# Reading a minibinder's interface with dUTP diphosphatase

The target is dUTP diphosphatase from Dialister, and the binder is a helical miniprotein of 94 residues. All structures and changes in binding described here come from prediction, not measurement.

Target sequence: MEEIRFERVKYAPEGIQLPVRSTKDAAGYDFYCPYDVEIPPDEIVIIRTYIKAKFPPDMVFMIFDRSSYGIKRRLMLPNNVFIIDADFYGNEKNDGNITIPVYNFGKETQVIKAGERFAQGVFTKFYKTIDDHATGVRKGGIGSTGR

Starting binder: EKIYFHEMVKRFREKYGYSEAFEQLLPEAEDYYLFLDEMPDDEEILRRARKHLRRKFRKLLTLEQAEEVRRRFAEEFDSELGEEVLDMVVELLR

Computed backbone of the complex, before any changes:
């Protein structure tokens, strides 16, 4: 039996709230911003969550925009969807600290307040091609394959 | 035994009397550094993230101060990652 869970990284400050689903049938886990973040126009700010995610190696955690942020505030994830692989958890550089870049494509500075929900994530299974040869071990931060 | 950069920065800030904002600022540089090192090669994304970091650091540090922070950090900690992050910070201010 494989578990799926969120944990705080070892060096997380006090008061870090774990991601939660807002309703019984919601697919997404809402991430809370741990500190005030100012995002001026045309800048990308990388927001550290202090959250790591444990899940089976046949699953992936995908991070998306919070609903309506693009329309109302002109904020988006610059890569659309961030892919968190199962082996990111506990990596030797940052313990698996999920970091989420946010781009302000608007003309006004936006502020995400501490405690505000700013992104969401979904767990899902993934599948490999018949000739897959990926054998690397993760050593780095977000998006790292461990070279 | 294993000490992460975020904890090093916290200890560093406490020892030298830097503000809590400084304690957040250096981990933000680490986030950018790891993002640059590990993410797909998209120059526009990296440029916008670098623009943000440069603007914030220039408001809080001079080049001379950043060089001193880099030197003190290397004396206090044996951290290749931390030193690489702080080298990047110095370069951002040149």
């Amino acid at each position: 039996m494989e578990e799926i869970r969120f944990e705080r990284v070892k060096y997380a400050p006090e008061g870090i709230q774990l991601p939660v689903r807002s309703t019984k049938d919601a697919a997404g886990y809402d991430f809370y911003c741990p500190y005030d973040v100012e995002i001026p126009p045309d800048e990308i700010v990388i927001i550290r969550t202090y959250i790591k995610a444990k899940f089976p190696p046949d699953m992936v955690f995908m991070i998306f925009d919070r609903s309506s942020y693009g329309i109302k505030r002109r904020l988006m994830l610059p890569n659309n969807v961030f892919i968190i692989d199962a082996d990111f958890y506990g990596n030797e550089k940052n313990d698996g600290n999920i970091t989420i870049p946010v781009y302000n494509f608007g003309k006004e500075t936006q502020v995400i307040k501490a405690g505000e929900r700013f992104a969401q994530g979904v767990f899902t299974k993934f599948y490999k091609t018949i000739d897959d040869h990926a054998t690397g071990v993760r050593k780095g931060g977000i998006g790292s394959t461990g070279r | 035994e294993k000490i992460y950069f975020h904890e090093m920065v916290k200890r560093f800030r406490e020892k030298y009397g830097y503000s809590e904002a400084f304690e957040q600022l250096l981990p933000e540089a680490e986030d950018y550094y790891l993002f640059l090192d590990e993410m797909p090669d998209d120059e526009e994304i990296l440029r916008r993230a670098r623009k943000h970091l440069r603007r914030k650091f220039r408001k809080l540090l001079t080049l001379e101060q950043a060089e001193e922070v880099r030197r003190r950090f290397a004396e206090e900690f044996d951290s290749e990652l931390g030193e690489e992050v702080l080298d990047m910070v110095v370069e951002l201010l040149r």

The binder rests mainly on two helices. Helix 2 lays Asp31, Tyr32 and Phe35 over the target's Ile46, with Asp31 also forming a salt bridge to target Arg48. Helix 3 runs along target Asp42 to Val45, while near the binder's N-terminus Tyr4 and His6 meet target Tyr11. Both chains have an Arg48, so watch which is meant.

Each candidate is made from, and compared with, the best design so far, called the incumbent. Mutations always refer to the binder.

## Candidate 1: Q24N and D87E

With Q24N and D87E, the design ranks far worse. Gln24, in helix 2, hydrogen-bonds through its backbone to target Arg48, whereas Asp87 in helix 5 has no lasting contact. The candidate cannot be placed reliably on the target, so the contacts do not explain why such conservative changes cost so much.

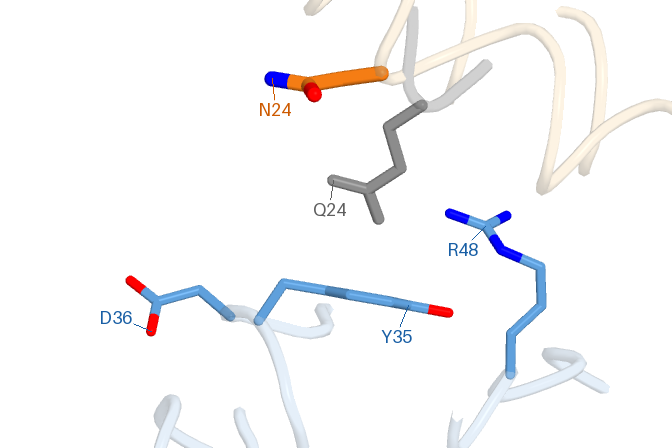
Q24N near target Tyr35, Asp36 and Arg48, with the old side chain gray, the new one orange and target residues blue. Only one of the repeated predictions is pictured each time, with dashes for its possible hydrogen bonds; only those that persist from model to model count as bonds in the text.

## Candidate 2: Q24E and Y32I

Combining Q24E and Y32I gives a much poorer predicted binder. The first adds a negative charge near target Arg48; the second replaces the aromatic ring against target Ile46 with a smaller, branched side chain. The binding geometry becomes uncertain, and either mutation could be responsible.

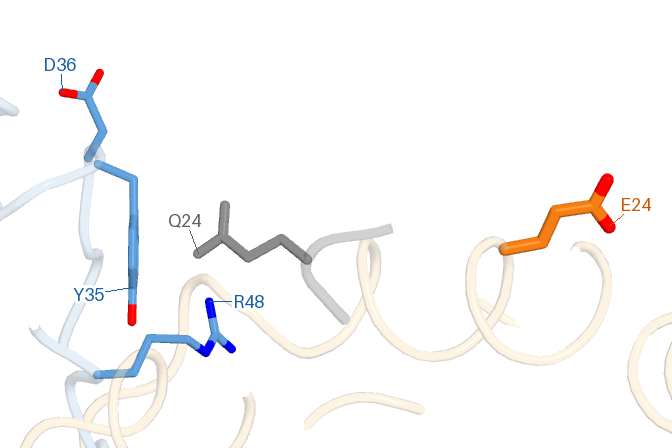
Q24E, with the variant overlaid on the earlier design's pose, near target Tyr35, Asp36 and Arg48.

## Candidate 3: D31F and R47K

The predicted effect of D31F with R47K is strongly negative. In the incumbent, Asp31 sits against target Ile46 and Thr99 and pairs with target Arg48, while binder Arg47 only grazes target Asp42. Phenylalanine cannot form that salt bridge, making D31F the likelier cause, though this is an inference without a dependable model of the complex.

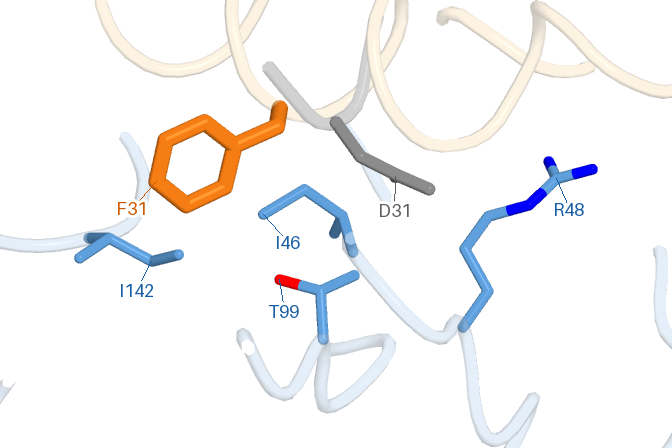
D31F among target Ile46, Arg48, Thr99 and Ile142.

## Candidate 4: L34P and L81P

Introducing L34P and L81P makes the design rank far worse. Leu34 in helix 2 only skims the target, and Leu81 in helix 5 leans on target Lys93. No convincing arrangement emerges for the candidate. Proline lacks the backbone NH that helices use for hydrogen bonding, so damage to the binder's own fold is a plausible reason.

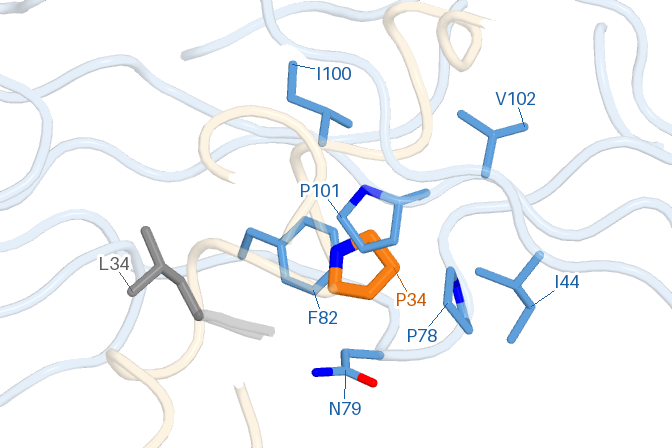
L34P, with the variant superimposed on the earlier pose, near target residues including Pro78, Asn79, Phe82 and Pro101.

## Candidate 5: P27M

P27M is predicted to bind far more tightly and becomes the incumbent. Pro27, in helix 2, hardly reaches target Arg48, but the longer methionine settles against it. Elsewhere, binder Glu7 gains contact with target Tyr11, and binder Phe35 with target Phe82. Arginine offers a hydrocarbon stem as well as a charge, so added packing may explain the gain, as may removing proline from a helix.

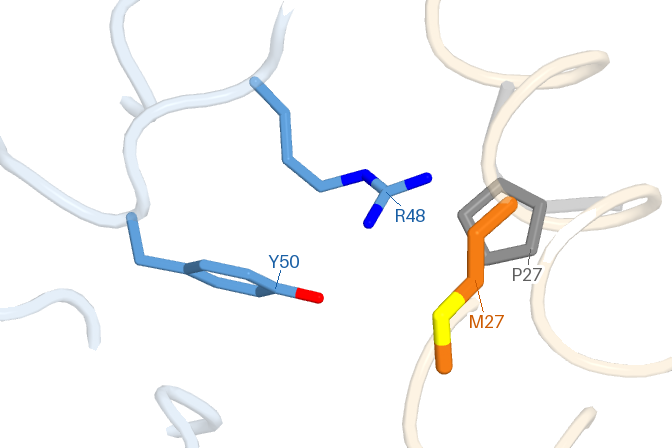
P27M beside target Arg48 and Tyr50.

## Candidate 6: M27L and E28D

M27L with E28D yields a better predicted binder, and both are carried forward. Leucine maintains the packing against target Arg48. Next door, Glu28 only brushes that arginine, whereas the shorter Asp28 forms a salt bridge with it. Binder His6 loses its contact with the same residue. The new charge pair is an attractive explanation, but the mutations are not separated.

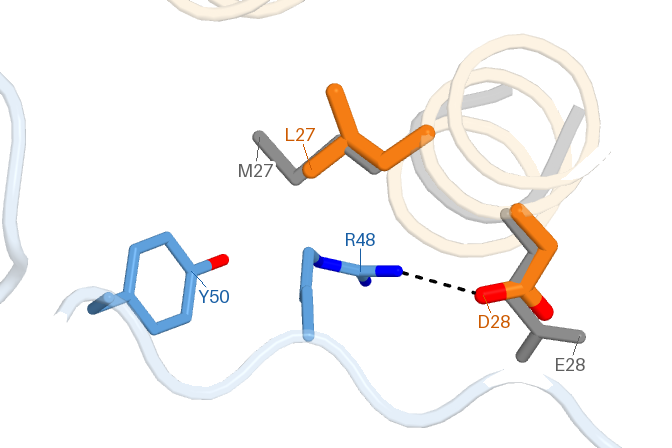
M27L and E28D next to target Arg48 and Tyr50.

## Candidate 7: A49M and R55K

A49M and R55K leave the ranking about the same, so the incumbent stays. In helix 3, Met49 extends alanine's contact with target Ile44 to Ile46, and Lys55 preserves the salt bridge to target Glu43. However, binder Tyr32 leaves target Ile46, and binder Arg48 loses its backbone hydrogen bond to target Ile44. Gains and losses may cancel.

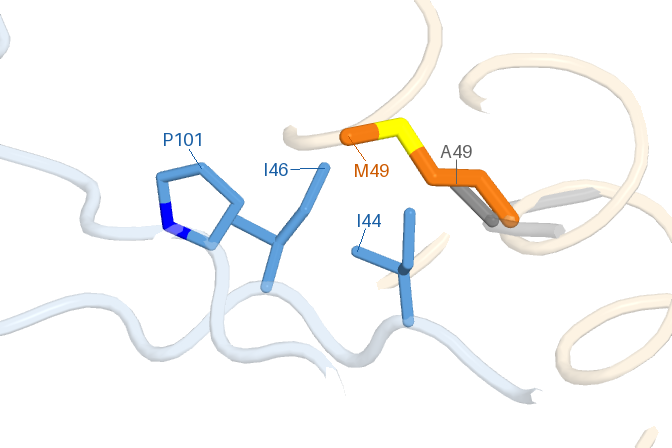
A49M with target Ile44, Ile46 and Pro101.

## Candidate 8: Y32V and H52D

The pair Y32V and H52D is predicted to bind more weakly. Valine scarcely reaches target Ile46, which tyrosine covers. In helix 3, His52 hydrogen-bonds to target Glu43 and rests on Val45; aspartate instead brings a like charge close to that glutamate. Binder Arg48 also exchanges its hydrogen bonds to target Ile44 and Tyr103 for one to the backbone of Asp42. Repulsion and lost packing could both contribute.

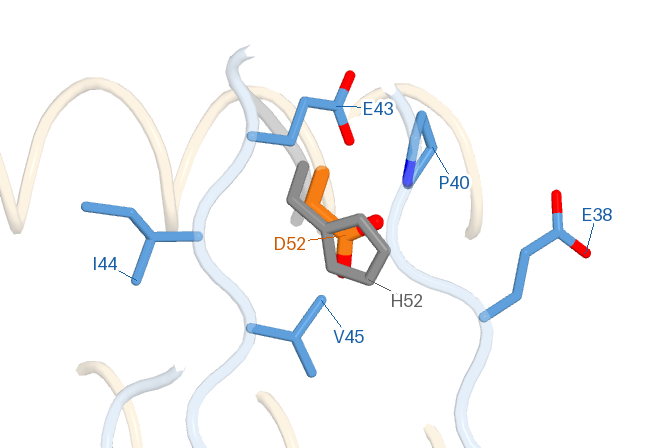
H52D near target Glu38, Pro40, Glu43, Ile44 and Val45.

## Candidate 9: K51S and H52R

Together, K51S and H52R have no appreciable predicted effect and are not kept. Serine gives up Lys51's salt bridge to target Asp42. Arg52 pairs with target Glu38 and Glu43 while retaining contact with Val45, and binder Arg55 also pairs with target Glu38. Positive charge seems to suit this acidic patch, but its benefit may be offset by the missing lysine and by binder Arg48 losing hydrogen bonds to target Ile44 and Tyr103.

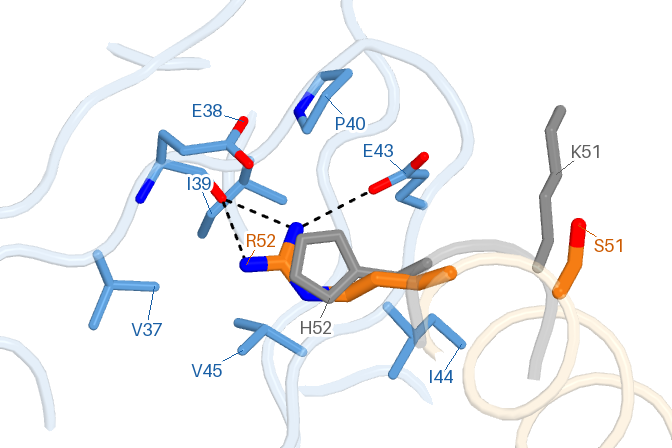
H52R and K51S by target residues including Glu38, Pro40, Glu43 and Val45.

## Candidate 10: Q24H

Q24H ranks level with the incumbent, which remains. Histidine hydrogen-bonds to target Arg48, as glutamine does, so position 24 evidently need not be glutamine. The earlier asparagine and glutamate are polar too, but each came with a second mutation, leaving their own effects unknown.

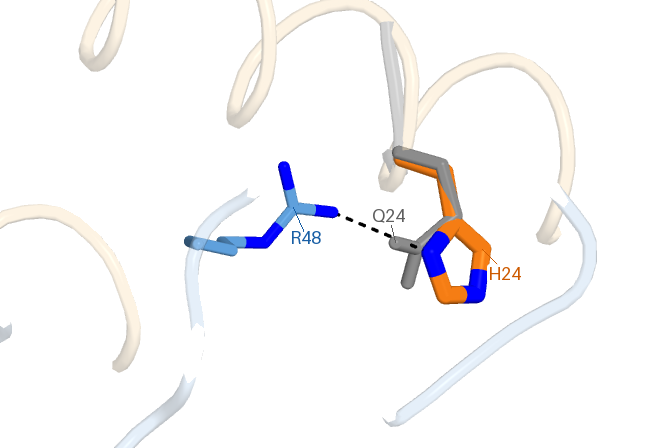
Q24H beside target Arg48.

## Candidate 11: Y4D and D28E

For Y4D plus D28E, the predicted effect is negative. From its N-terminal loop, Tyr4 spans target Lys10, Tyr11 and Lys93 to Asp95, whereas the small aspartate touches only Tyr11. Restoring Glu28 removes the salt bridge to target Arg48, and binder Gln24's hydrogen bond to that arginine also disappears. Two separate patches suffer, so neither mutation can be singled out.

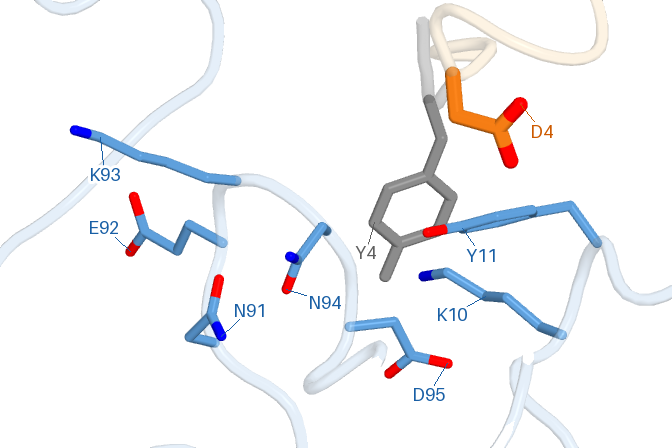
Y4D amid target Lys10, Tyr11 and Asn91 to Asp95.

## Candidate 12: K2T and H6M

K2T and H6M produce a poorer predicted binder. Lys2, in the N-terminal loop, hydrogen-bonds to the backbone of target Glu92, which the shorter threonine hardly reaches. Met6, in helix 1, keeps histidine's contacts with target Tyr11 and Tyr50. The lost hydrogen bond is the more visible explanation, though methionine may also contribute.

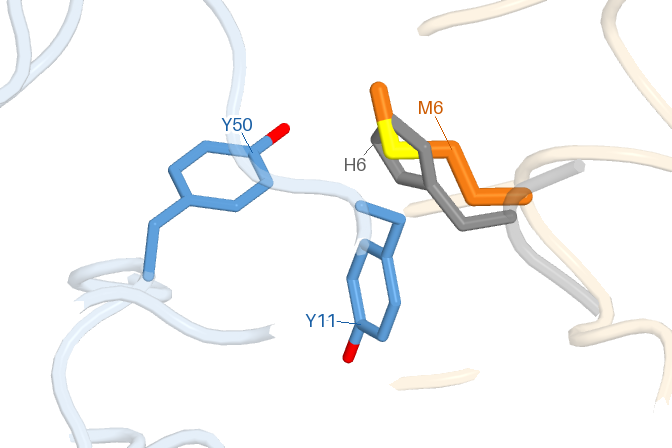
H6M with target Tyr11 and Tyr50.

## Candidate 13: E7L

Predicted binding is essentially unchanged by E7L, and it is not adopted. Glutamate and leucine both lie against target Tyr11 from helix 1, suggesting that this contact is indifferent to the charge.

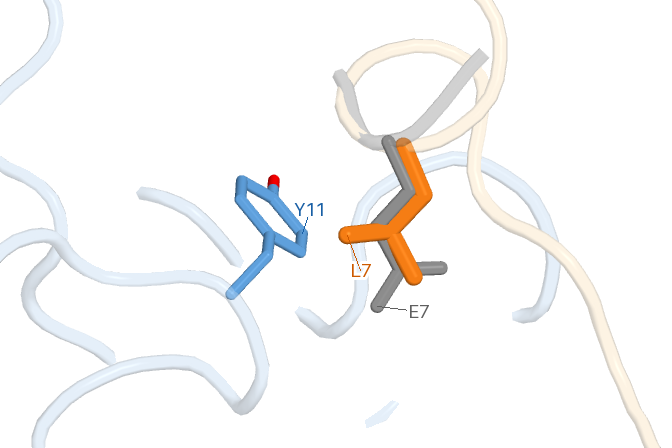
E7L next to target Tyr11.

## Candidate 14: E38N

E38N ranks about the same, leaving the incumbent in place. Binder Glu38, at the end of helix 2, touches target Ile142, while the shorter asparagine holds no persistent contact. That interaction with a target loop apparently contributes little.

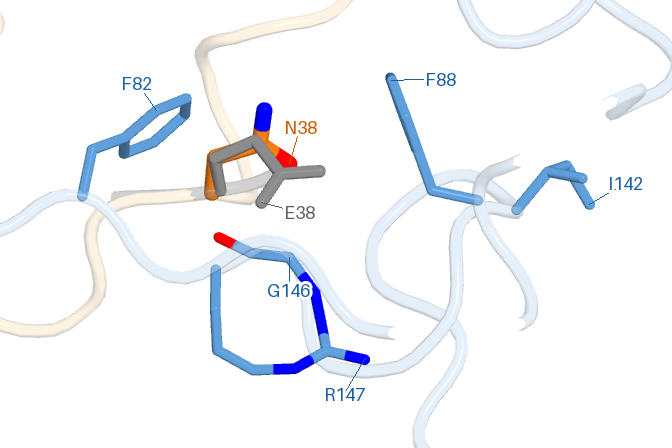
E38N near target Phe82, Phe88, Ile142, Gly146 and Arg147.

## Candidate 15: E7S and E38Q

With E7S and E38Q, the predicted effect is neutral, and neither is retained. Ser7 all but loses target Tyr11, while Gln38 adds target Phe82 and Phe88 to the Ile142 contact. These changes could cancel, but the preceding single mutations suggest that both positions are simply tolerant.

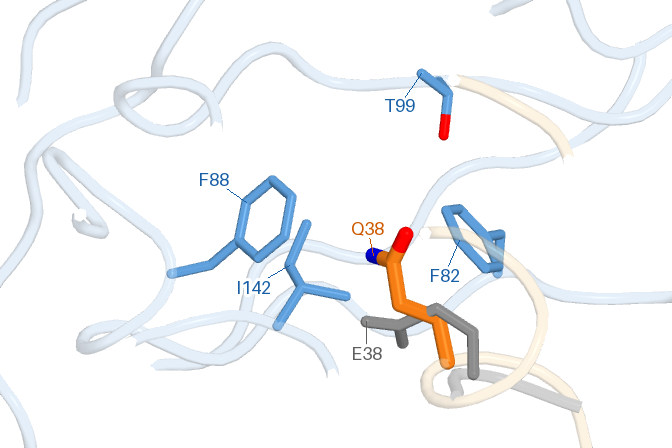
E38Q among target Phe82, Phe88, Thr99 and Ile142.

## Candidate 16: L27M and M39Y

The design carrying L27M and M39Y is predicted to bind more tightly and takes over as incumbent. Methionine, like leucine, lies along target Arg48. In the loop after helix 2, Met39 touches target Asn79, whereas Tyr39 meets Phe82. Binder Ala49 gains target Ile46 as Asp31 loses it, and binder Arg48 loses its hydrogen bond to target Tyr103. The aromatic pairing may drive the improvement, but is not tested alone.

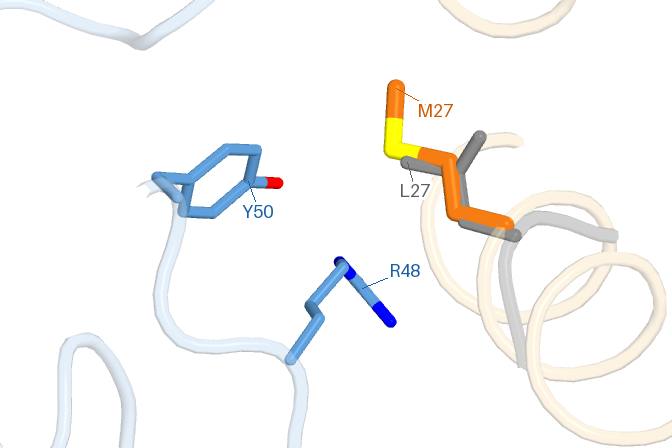
L27M beside target Arg48 and Tyr50.

## Candidate 17: D28E and A49D

D28E with A49D ranks far worse. Glu28 again fails to form the salt bridge to target Arg48. Ala49 nestles against target Ile44 and Ile46, but aspartate makes no stable contact, and binder Ile45 comes away from target Ile44 and Pro78. Since methionine appears tolerated at position 49, putting charge against a hydrophobic surface is a likelier problem than size, although D28E may share the responsibility.

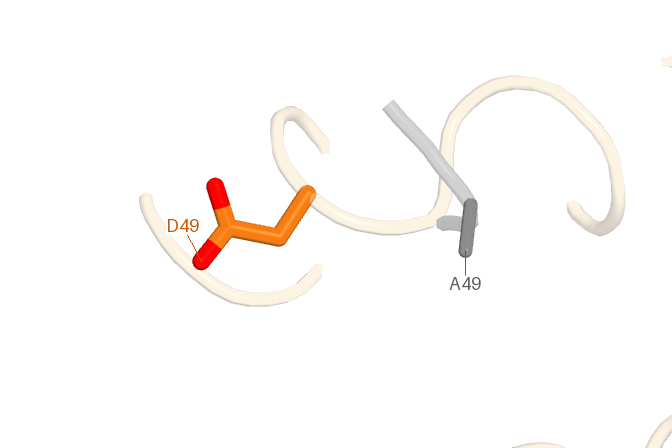
A49D, with the old binder overlaid on the new pose and no target residue close enough to draw.

## Candidate 18: H6A and F35Y

H6A and F35Y make little predicted difference, so the incumbent stands. Ala6 keeps target Tyr11 but loses Tyr50. Tyr35 occupies phenylalanine's place against target Ile46, Phe82 and Pro101, suggesting that either ring serves.

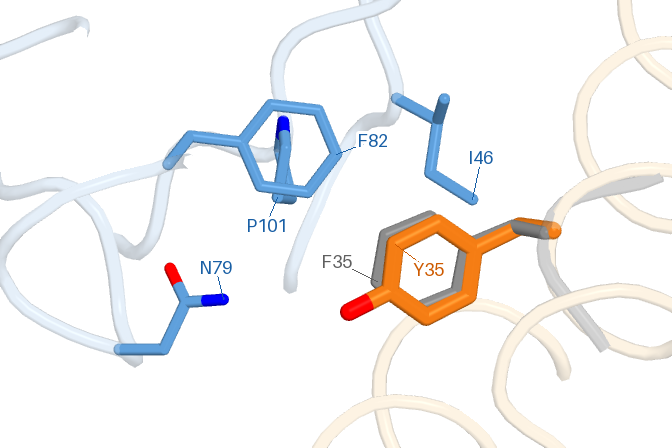
F35Y with target Ile46, Asn79, Phe82 and Pro101.

## The final design

The overall best is candidate 16, which differs from the start by P27M, E28D and M39Y. It ranks far better than the starting binder, and its interface is modelled with confidence.

Final sequence: EKIYFHEMVKRFREKYGYSEAFEQLLMDAEDYYLFLDEYPDDEEILRRARKHLRRKFRKLLTLEQAEEVRRRFAEEFDSELGEEVLDMVVELLR

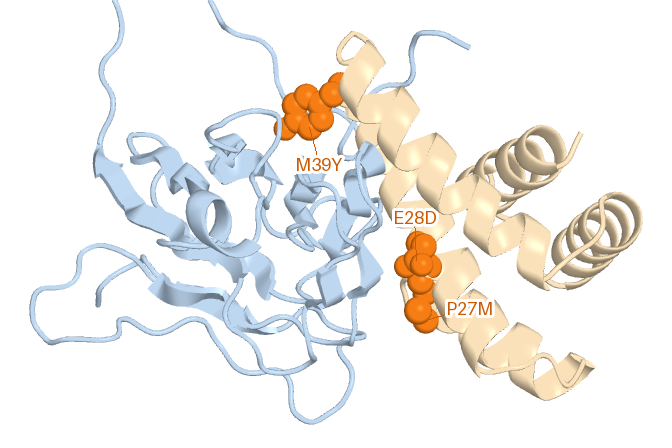
The final complex, with the target pale blue, the binder pale orange and side chains that differ from the start as orange spheres.

## What the target wants

Around target Arg48, the predictions favor both packing and charge pairing: methionine or leucine at binder position 27, aspartate at 28 and 31, and glutamine or histidine at 24. P27M is the only gain isolated to one mutation. The preference for aspartate over glutamate at 28 is consistent, but always rests on paired changes.

Over target Ile44, Ile46, Phe82 and Pro101, they favor hydrophobic cover: binder Tyr32, an aromatic ring at 35, Tyr39, Ile45, and alanine or methionine at 49. Facing the acidic Asp42 and Glu43, the favored design keeps binder Arg48 and Lys51, with histidine or arginine tolerated at 52 and arginine or lysine at 55. At the N-terminus, it keeps Lys2 and the broad ring of Tyr4 against the target's loops. Binder positions 7 and 38 look permissive.

The predictions argue against prolines within helices, acidic residues at 49 or 52, replacing Asp31, and smaller side chains at 2, 4 or 32. Each of these warnings comes from double mutations, so it carries less certainty than a single change would.